User: My starting design is an antibody Fv against an Asp23/Gls24 family envelope stress response protein from Actinomadura.

Target: MTGPAHADEAERIAEAALACPDVPALTAGPHARIVTYRVGLPLPGVAVHPDRIEVGIVARRARPFAETAEDVRRRLRPLARDLPIDIMIGDVE

Starting design: VH: EVQLVQSGAEVKKPGSSVKVSCKASGYTFTQAMMHWVRQAPGQGLEWIGEIDTYDGSTKYNQKFKDRATLTVDKSTSTAYMELSSLRSEDTAVYYCARLDYIKGTLVPGVWGQGTLVTVSS VL: DIQMTQSPSSVSASVGDRVTITCKASQSIDDFLAWYQQKPGKSPKLLIYKANGLQSGVPSRFSDSGSGTDFTLTISSLQPEDFATYFCQQDFRIPWTFGGGTKVEIK

Computed backbone of the complex, before any changes:
């Protein structure tokens, strides 16, 4: 799925993920697969699939990474339609 | 319009249980976490826990984890908070609340009207 | 748990006065702080979230400042409808924790 509406959804998700505690940045992951393609530059860190949403994050060492991932998932729930949200910790600080 | 409508006031004896309901409308129920908070008379607010209405997973304040149970019924868009082994200090107004999406962030902006639970002999 | 210490516990003021309420967190919560207004018998109403994020429909006389551990809510010119209890809440970490509240009374 491509196009402005799909890119807009991914941009809102990316903005919300960056607003979460202990998430200083997003990442496309070690194989650069968590990406939304759009007009202009690709958006790293969010991929909207037909059956799920993937978000790659950089996590601070301020709490257990699983807690950060759960917190991000909770905060993104309203933006994810009725889809599961997969959070990947792709880097640390 | 997003609304959270809670069940009515209850009077309970010590040692019993109470189950408060919170019916959601105006949004897709599975798209927002539900939080539960209580307020004793003349006192501050205290977080009880949260439930992910999508998959039913829960987190509890350690103070309540052995007595509180949060559940959801997706078919009726209703969240429930059950508190067992009631004591007089559990007398409080119990609120459900959900996060709201505003300007690219989620805010704790929608609250139910509250349910007074009175525990007395 | 993050402790939220709020002061003063009450204030008596006249219409038109500037009222200042402070909230202190026991550790940094960055800017993850909400301010609420609660009138007797009513549920809390969100005024400001993430410091400087005034909610829709909230009058501009309400403002806040701070980050890290020290936060302030200001009502620049108190109005009769501002009689209420005000409290802060952090949502940086679960459990959510709340300040003890400040009751604003008009003389």
């Amino acid at each position: 799925m491509t196009g402005p509406a799909h890119a807009d959804e991914a941009e809102r998700i990316a903005e919300a993920a960056l607003a979460c505690p202990d998430v200083p940045a997003l990442t496309a992951g070690p194989h650069a697969r968590i990406v939304t393609y759009r007009v202009g530059l690709p958006l790293p860190g969010v991929a909207v699939h037909p059956d799920r949403i993937e978000v790659g994050i950089v996590a601070r060492r301020a709490r257990p990474f699983a807690e950060t991932a759960e917190d991000v998932r909770r905060r993104l729930r309203p933006l994810a339609r009725d889809l599961p949200i997969d959070i990947m910790i792709g880097d640390v600080e | 319009e997003v609304q959270l409508v809670q069940s009515g006031a209850e009077v309970k004896k010590p040692g019993s249980s109470v189950k408060v309901s919170c019916k959601a409308s105006g949004y897709t129920f599975t798209q927002a976490m539900m939080h539960w908070v209580r307020q004793a008379p003349g006192q501050g607010l205290e977080w009880i826990g949260e439930i992910d209405t999508y998959d039913g997973s829960t987190k509890y304040n350690q103070k309540f984890k052995d007595r509180a149970t949060l559940t959801v019924d997706k078919s009726t868009s209703t969240a429930y908070m059950e508190l067992s082994s009631l004591r007089s200090e559990d007398t409080a107004v119990y609120y459900c609340a959900r996060l709201d999406y505003i300007k690219g962030t989620l805010v704790p902006g929608v609250w139910g009207q509250g349910t007074l639970v009175t525990v007395s002999s | 748990d993050i402790q939220m210490t709020q002061s003063p516990s009450s204030v008596s003021a006249s219409v038109g006065d500037r009222v200042t309420i402070t909230c202190k967190a026991s550790q940094s919560i960055d800017d993850f702080l909400a301010w609420y207004q609660q009138k007797p018998g009513k549920s809390p109403k969100l005024l400001i979230y993430k410091a400087n994020g005034l909610q829709s429909g909230v009058p501009s006389r309400f403002s806040d400042s701070g980050s890290g551990t020290d936060f302030t809510l200001t009502i620049s010119s108190l109005q009769p409808e501002d009689f209420a209890t005000y409290f802060c809440q952090q949502d940086f970490r679960i459990p959510w924790t709340f300040g003890g509240g400040t009751k604003v009374e008009i003389k």

How does it sit?

Reply: The heavy chain lies along the target from Glu70 to Pro84, a largely helical, arginine-rich stretch. The light chain meets target Arg75 and the loop residues Pro21, Asp22 and Arg63. Numbering is sequential along each chain. All structures and binding effects here are computed, not measured in a laboratory.

User: Heavy-chain Glu50 forms a salt bridge with target Arg74, and heavy-chain Tyr101 touches target Leu79. Could you check whether E50L+Y101H gives the target a stronger partner?

Reply: No, a far weaker one is predicted, with no reliable pose. Losing the charge pair may hurt, but this round cannot separate the changes.

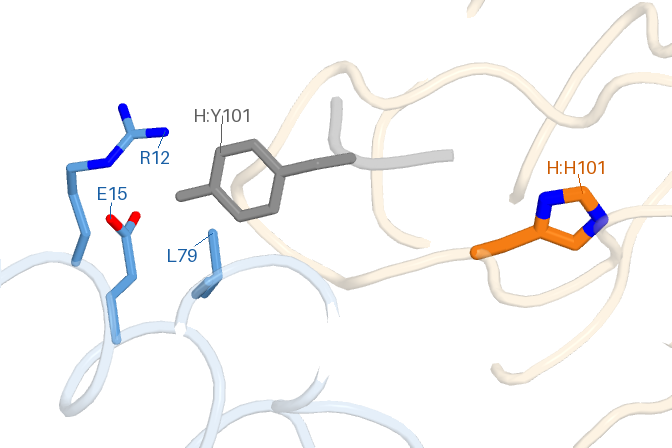
Heavy-chain Y101H overlaid on the earlier pose, with the old side chain gray, the new one orange, and target Arg12, Glu15 and Leu79 blue. Only one of the repeated predictions is pictured each time, with dashes for its possible hydrogen bonds; only those that persist from model to model count as bonds in the text.

User: Light-chain Phe92 rests on target Pro21. Imagine a version differing only by F92L. How would its affinity compare?

Reply: Predicted affinity is lower, and the placement is uncertain. An aromatic face probably suits proline better than a branched side chain does.

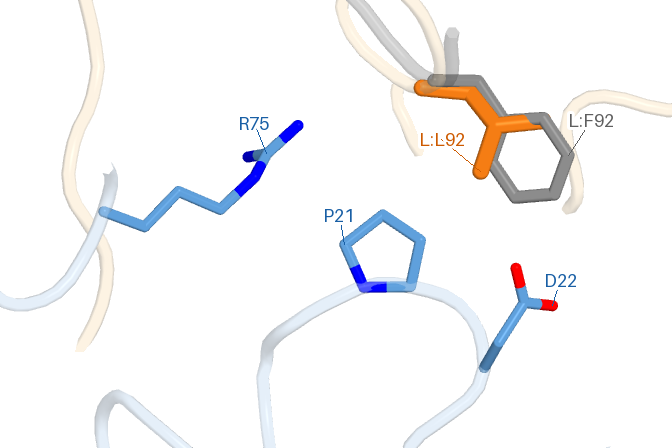
Light-chain F92L with target Pro21, Asp22 and Arg75.

User: Light-chain Asp91 holds target Arg75 through a salt bridge and a backbone hydrogen bond. Does D91Q cost us any binding?

Reply: Yes, the predicted loss is large, leaving no dependable contacts to read. Glutamine lacks the negative charge, a likely cause.

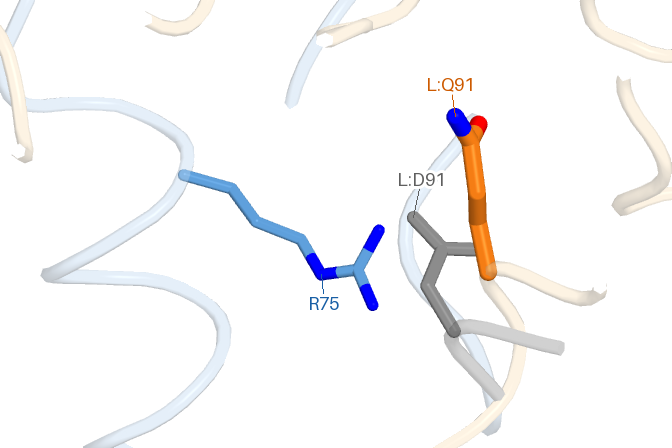
Light-chain D91Q beside target Arg75.

User: Does replacing that same aspartate through light-chain D91W make a stronger partner?

Reply: No, a weaker one in the prediction, without a settled pose. Tryptophan can stack against arginine, but apparently cannot make up for the salt bridge.

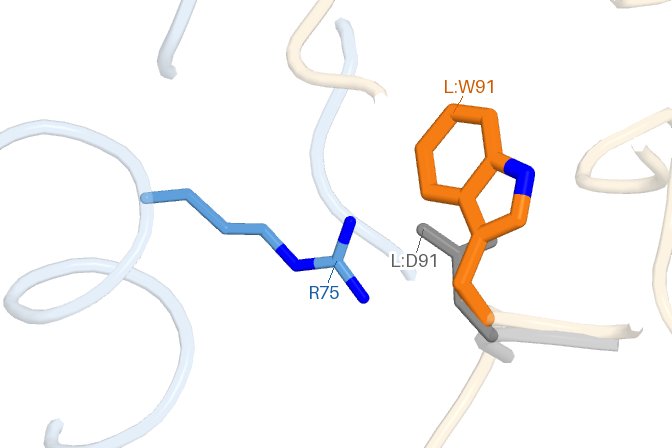
Light-chain D91W overlaid on the earlier pose, beside target Arg75.

User: How would affinity compare with a small residue facing target Arg75, as in light-chain D91S?

Reply: Computed affinity is lower, and the pose is again unclear. Small and large replacements both lose ground, which points toward charge.

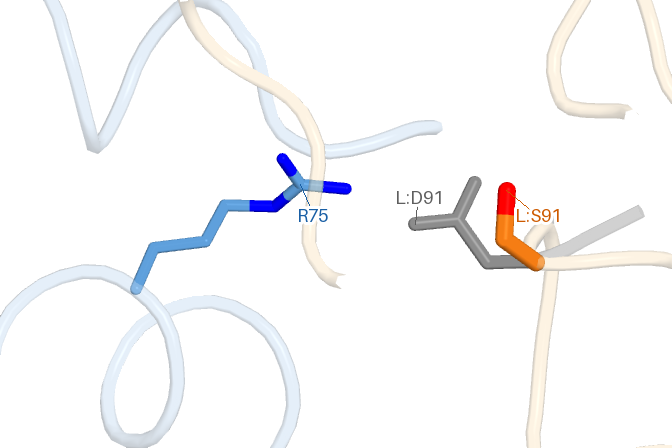
Light-chain D91S beside target Arg75.

User: Heavy-chain Tyr54 touches target Arg77, Asp82, Leu83 and Pro84, while heavy-chain Tyr101 meets target Leu79. Does Y54L+Y101R cost anything?

Reply: Yes, predicted binding falls sharply, with no trustworthy placement. Lost aromatic packing or added positive charge near target arginines could be responsible.

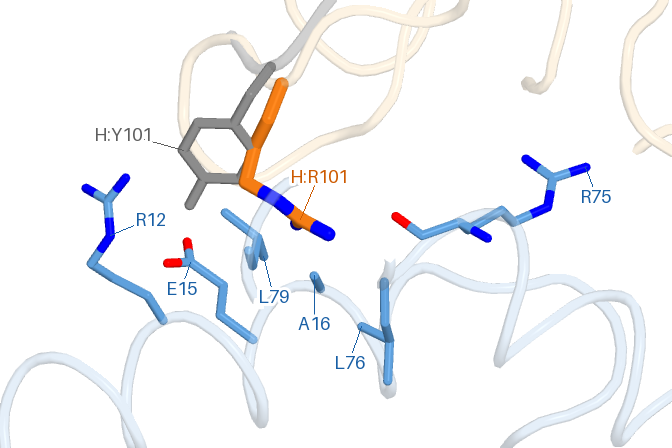
Heavy-chain Y101R overlaid on the earlier pose, near target Arg12, Glu15, Arg75 and Leu79.

User: Heavy-chain Gln31 lies against target Arg81 and hydrogen-bonds to its backbone; light-chain Ile94 grazes target Arg74. Does Q31N+I94V give a stronger partner?

Reply: No, a much weaker one is expected, and its contacts are unresolved. Both side chains shorten and may lose reach, though neither can be singled out.

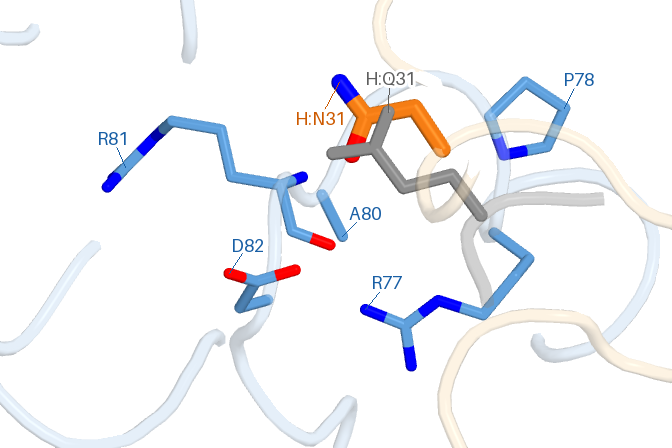
Heavy-chain Q31N near target Arg77, Pro78, Arg81 and Asp82.

User: Suppose only that glutamine against target Arg81 changes, through heavy-chain Q31S. Where does affinity land?

Reply: Far lower in the model, with no convincing pose. Serine may be too short to reach the target backbone.

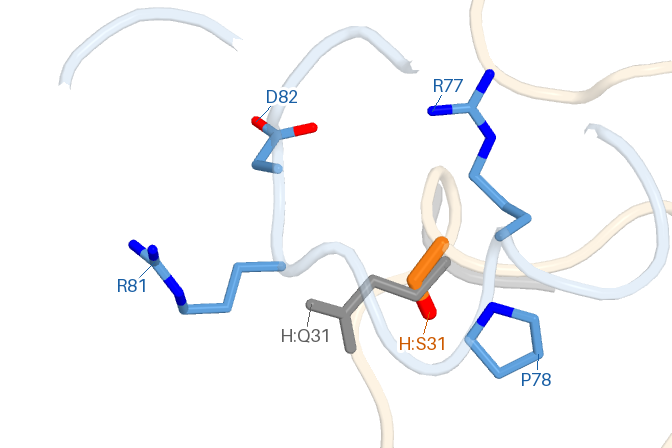
Heavy-chain Q31S overlaid on the earlier pose, near target Arg77, Pro78, Arg81 and Asp82.

User: Heavy-chain Ala32 just brushes target Arg77 and Pro78. Is there a cost to A32V?

Reply: Yes, modelled binding drops and the pose is doubtful. Valine might crowd the loop, but the contacts do not establish that.

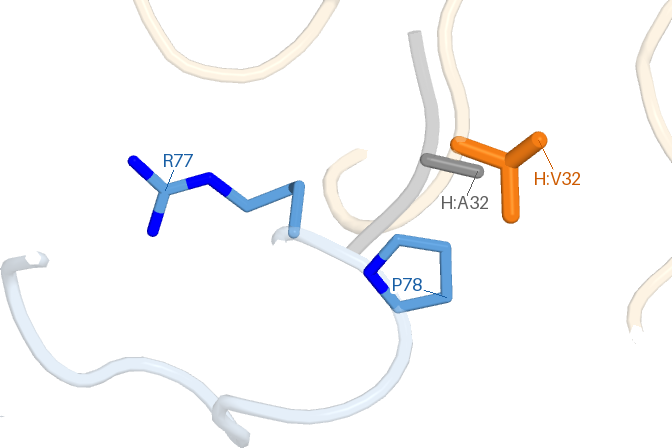
Heavy-chain A32V with target Arg77 and Pro78.

User: Heavy-chain Leu106 sits against target Arg75 and Pro78. Could you check whether L106I makes a stronger partner?

Reply: It makes a weaker one by prediction, with uncertain contacts. Size is unchanged, so branching nearer the backbone may fit less well.

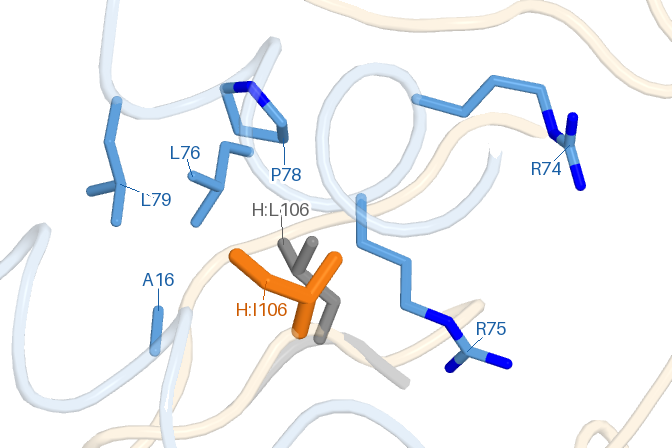
Heavy-chain L106I near target Arg74, Arg75, Pro78 and Leu79.

User: Back at light-chain Phe92, on target Pro21, how would F92E compare?

Reply: Predicted affinity is much lower, and no clear pose emerges. Glutamate removes the ring and may also repel target Asp22.

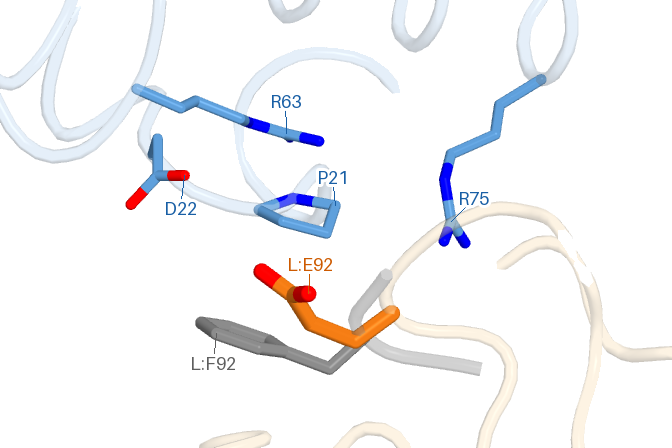
Light-chain F92E with target Pro21, Asp22, Arg63 and Arg75.

User: Does light-chain F92Y, at that same proline contact, cost us anything?

Reply: No, it brings a large predicted gain and becomes the baseline, the design later changes build on. Tyr92 keeps target Pro21, touches target Asp22 and Arg63, and hydrogen-bonds to both, the latter through backbone. Light-chain Arg93 trades its salt bridge with target Asp22 for one with Glu67 and loses its like-charge encounter with Arg63. Heavy-chain Gln31 also picks up target Pro78. Keeping the ring while adding a hydroxyl probably suits this partly polar patch.

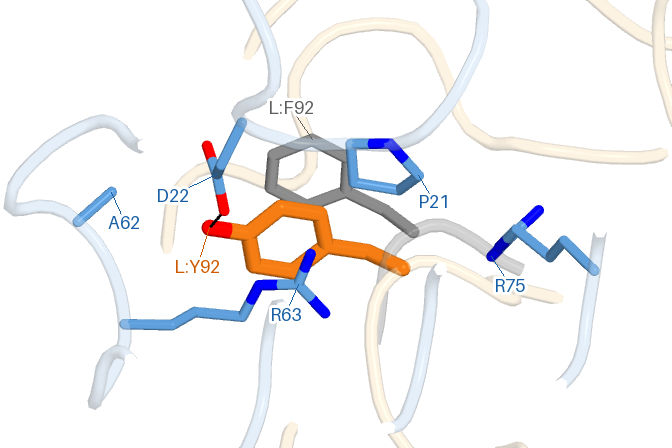
Light-chain F92Y with target Pro21, Asp22, Ala62, Arg63 and Arg75.

User: Light-chain Phe32 now covers target Cys20 and Pro21. Does F32K give a stronger partner than the baseline?

Reply: No, a weaker one is predicted. Lysine keeps target Pro21 and hydrogen-bonds to the backbone of target Ala19, but loses Cys20, while heavy-chain Lys59 loses its salt bridge with target Glu70. The ring's broad packing seems worth more than the new bond.

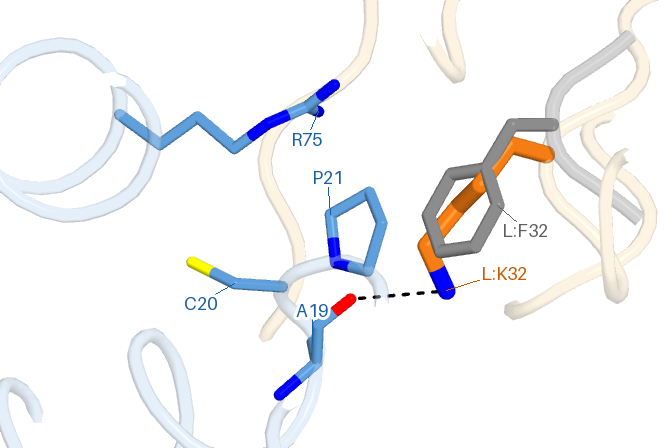
Light-chain F32K with target Ala19, Cys20, Pro21 and Arg75.

User: Heavy-chain Met34 and Gly109 make no consistent target contact. Imagine the baseline with M34I+G109L. How does affinity compare?

Reply: Computed affinity is higher, so both changes join the baseline. Neither new residue steadily touches the target, but heavy-chain Tyr101 gains target Ala16, Pro78 and a hydrogen bond to the Arg75 backbone. Heavy-chain Gln31 and Met33 lose their packing with target Pro78 and Arg74 respectively, and heavy-chain Asp52 loses its salt bridge with target Arg77. The effect may come from reshaped loops, and neither change can be credited alone.

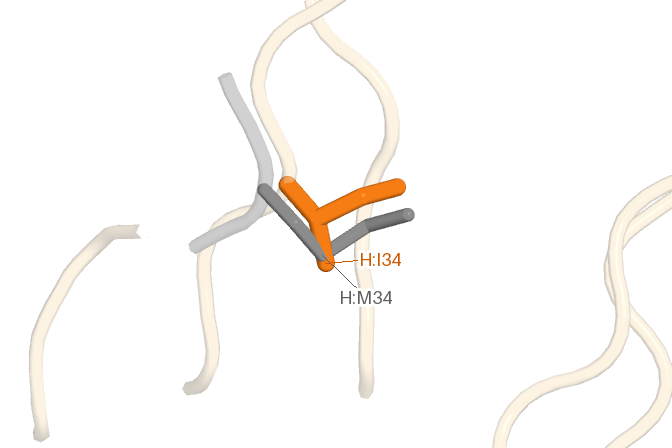
Heavy-chain M34I, with the old binder overlaid on the new pose and no target residue close enough to draw.

User: Heavy-chain Glu50 both leans on target Arg74 and pairs with its charge. Does E50D cost binding?

Reply: No, predicted binding holds about level, and the baseline keeps glutamate. Aspartate retains the salt bridge without the packing, while heavy-chain Met33 and Tyr54 pick up target Arg74 and Arg77 respectively. Charge seems to matter more than length.

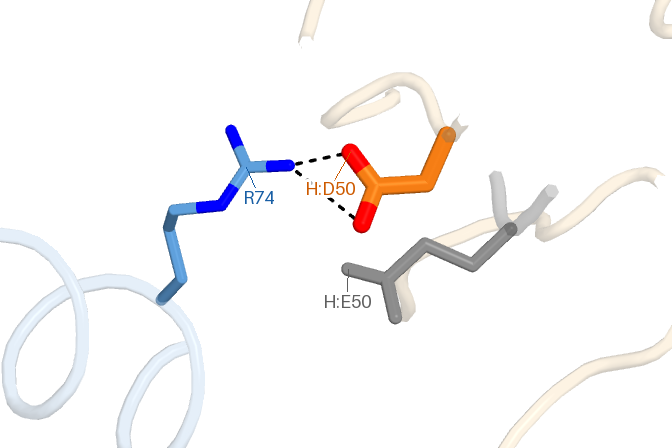
Heavy-chain E50D beside target Arg74.

User: Light-chain Ile94 only skims target Arg74. Could you check whether I94L makes a stronger partner?

Reply: Yes, a stronger one is predicted, and the change is carried forward. Leucine settles against target Arg74, probably because branching farther out brings its carbons within reach.

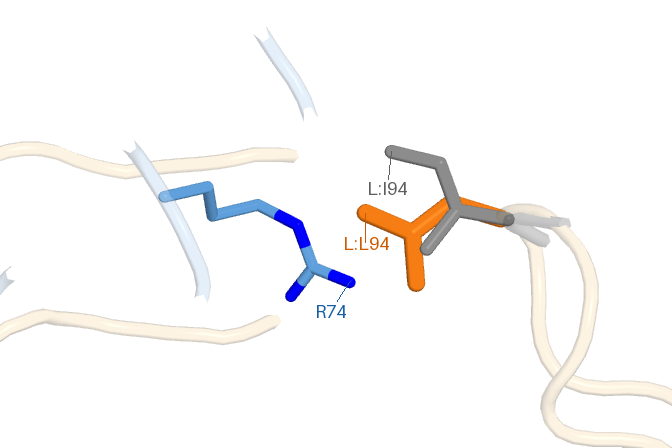
Light-chain I94L beside target Arg74.

User: Light-chain Asp91 still has its salt bridge and backbone hydrogen bond to target Arg75. How would D91Y compare?

Reply: Modelled affinity is lower than the baseline's. The backbone bond survives but the salt bridge goes, again suggesting that the charge matters.

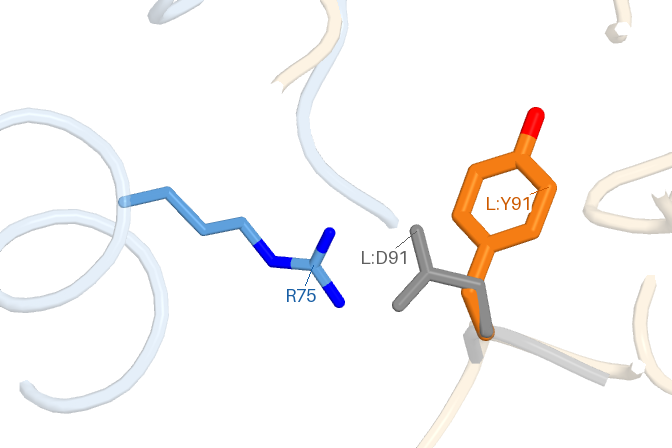
Light-chain D91Y beside target Arg75.

User: Heavy-chain Lys59 now rests against target Arg74. Does K59E cost anything?

Reply: No, expected binding is roughly unchanged, and the baseline keeps lysine. Glutamate also touches target Arg74, without a salt bridge. Heavy-chain Asp55 gains contact with target Arg77, while light-chain Asp30 loses its salt bridge with target Arg60. Either charge appears tolerable here.

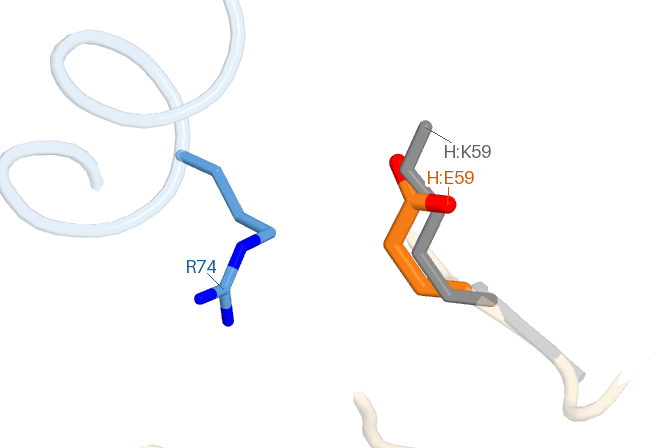
Heavy-chain K59E beside target Arg74.

User: Which design comes out best overall?

Reply: The one carrying light-chain F92Y+I94L and heavy-chain M34I+G109L. It is predicted to bind far better than the start, with a confidently modelled interface.

Final design: VH: EVQLVQSGAEVKKPGSSVKVSCKASGYTFTQAMIHWVRQAPGQGLEWIGEIDTYDGSTKYNQKFKDRATLTVDKSTSTAYMELSSLRSEDTAVYYCARLDYIKGTLVPLVWGQGTLVTVSS VL: DIQMTQSPSSVSASVGDRVTITCKASQSIDDFLAWYQQKPGKSPKLLIYKANGLQSGVPSRFSDSGSGTDFTLTISSLQPEDFATYFCQQDYRLPWTFGGGTKVEIK

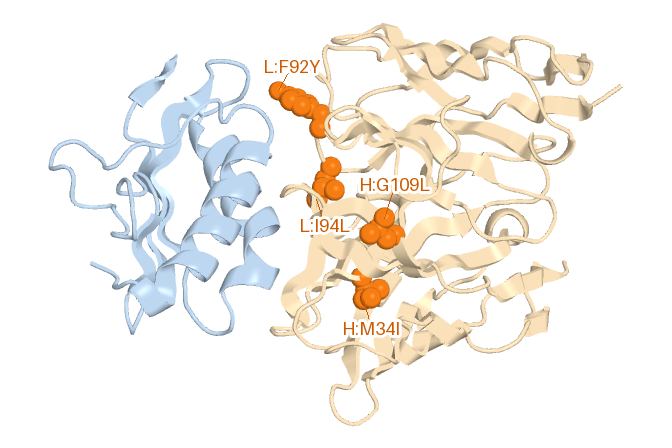
The final complex, with the target pale blue, the binder pale orange and side chains that differ from the start as orange spheres.

User: What does this target want from a binder?

Reply: The predictions favor acids facing its helical arginines: light-chain Asp91 for target Arg75, and glutamate or aspartate at heavy-chain 50 for target Arg74. Leucines at heavy-chain 106 and light-chain 94 lie against those same arginines and fare better than isoleucines.

They also favor aromatic rings around target Pro21, from light-chain Phe32 and Tyr92, the latter hydrogen-bonding to target Asp22. Heavy-chain Tyr101 covers target Ala16, Pro78 and Leu79, and heavy-chain Tyr54 meets target Arg81 and Asp82, though neither tyrosine is tested alone. Light-chain Asp30 and Arg93 add salt bridges to target Arg60 and Glu67, and the heavy-chain Ile34 and Leu109 combination seems to help indirectly.

The predictions argue against neutralizing light-chain 91, removing the rings at light-chain 32 or 92, and, at least in the starting design, shortening heavy-chain Gln31 or enlarging heavy-chain Ala32.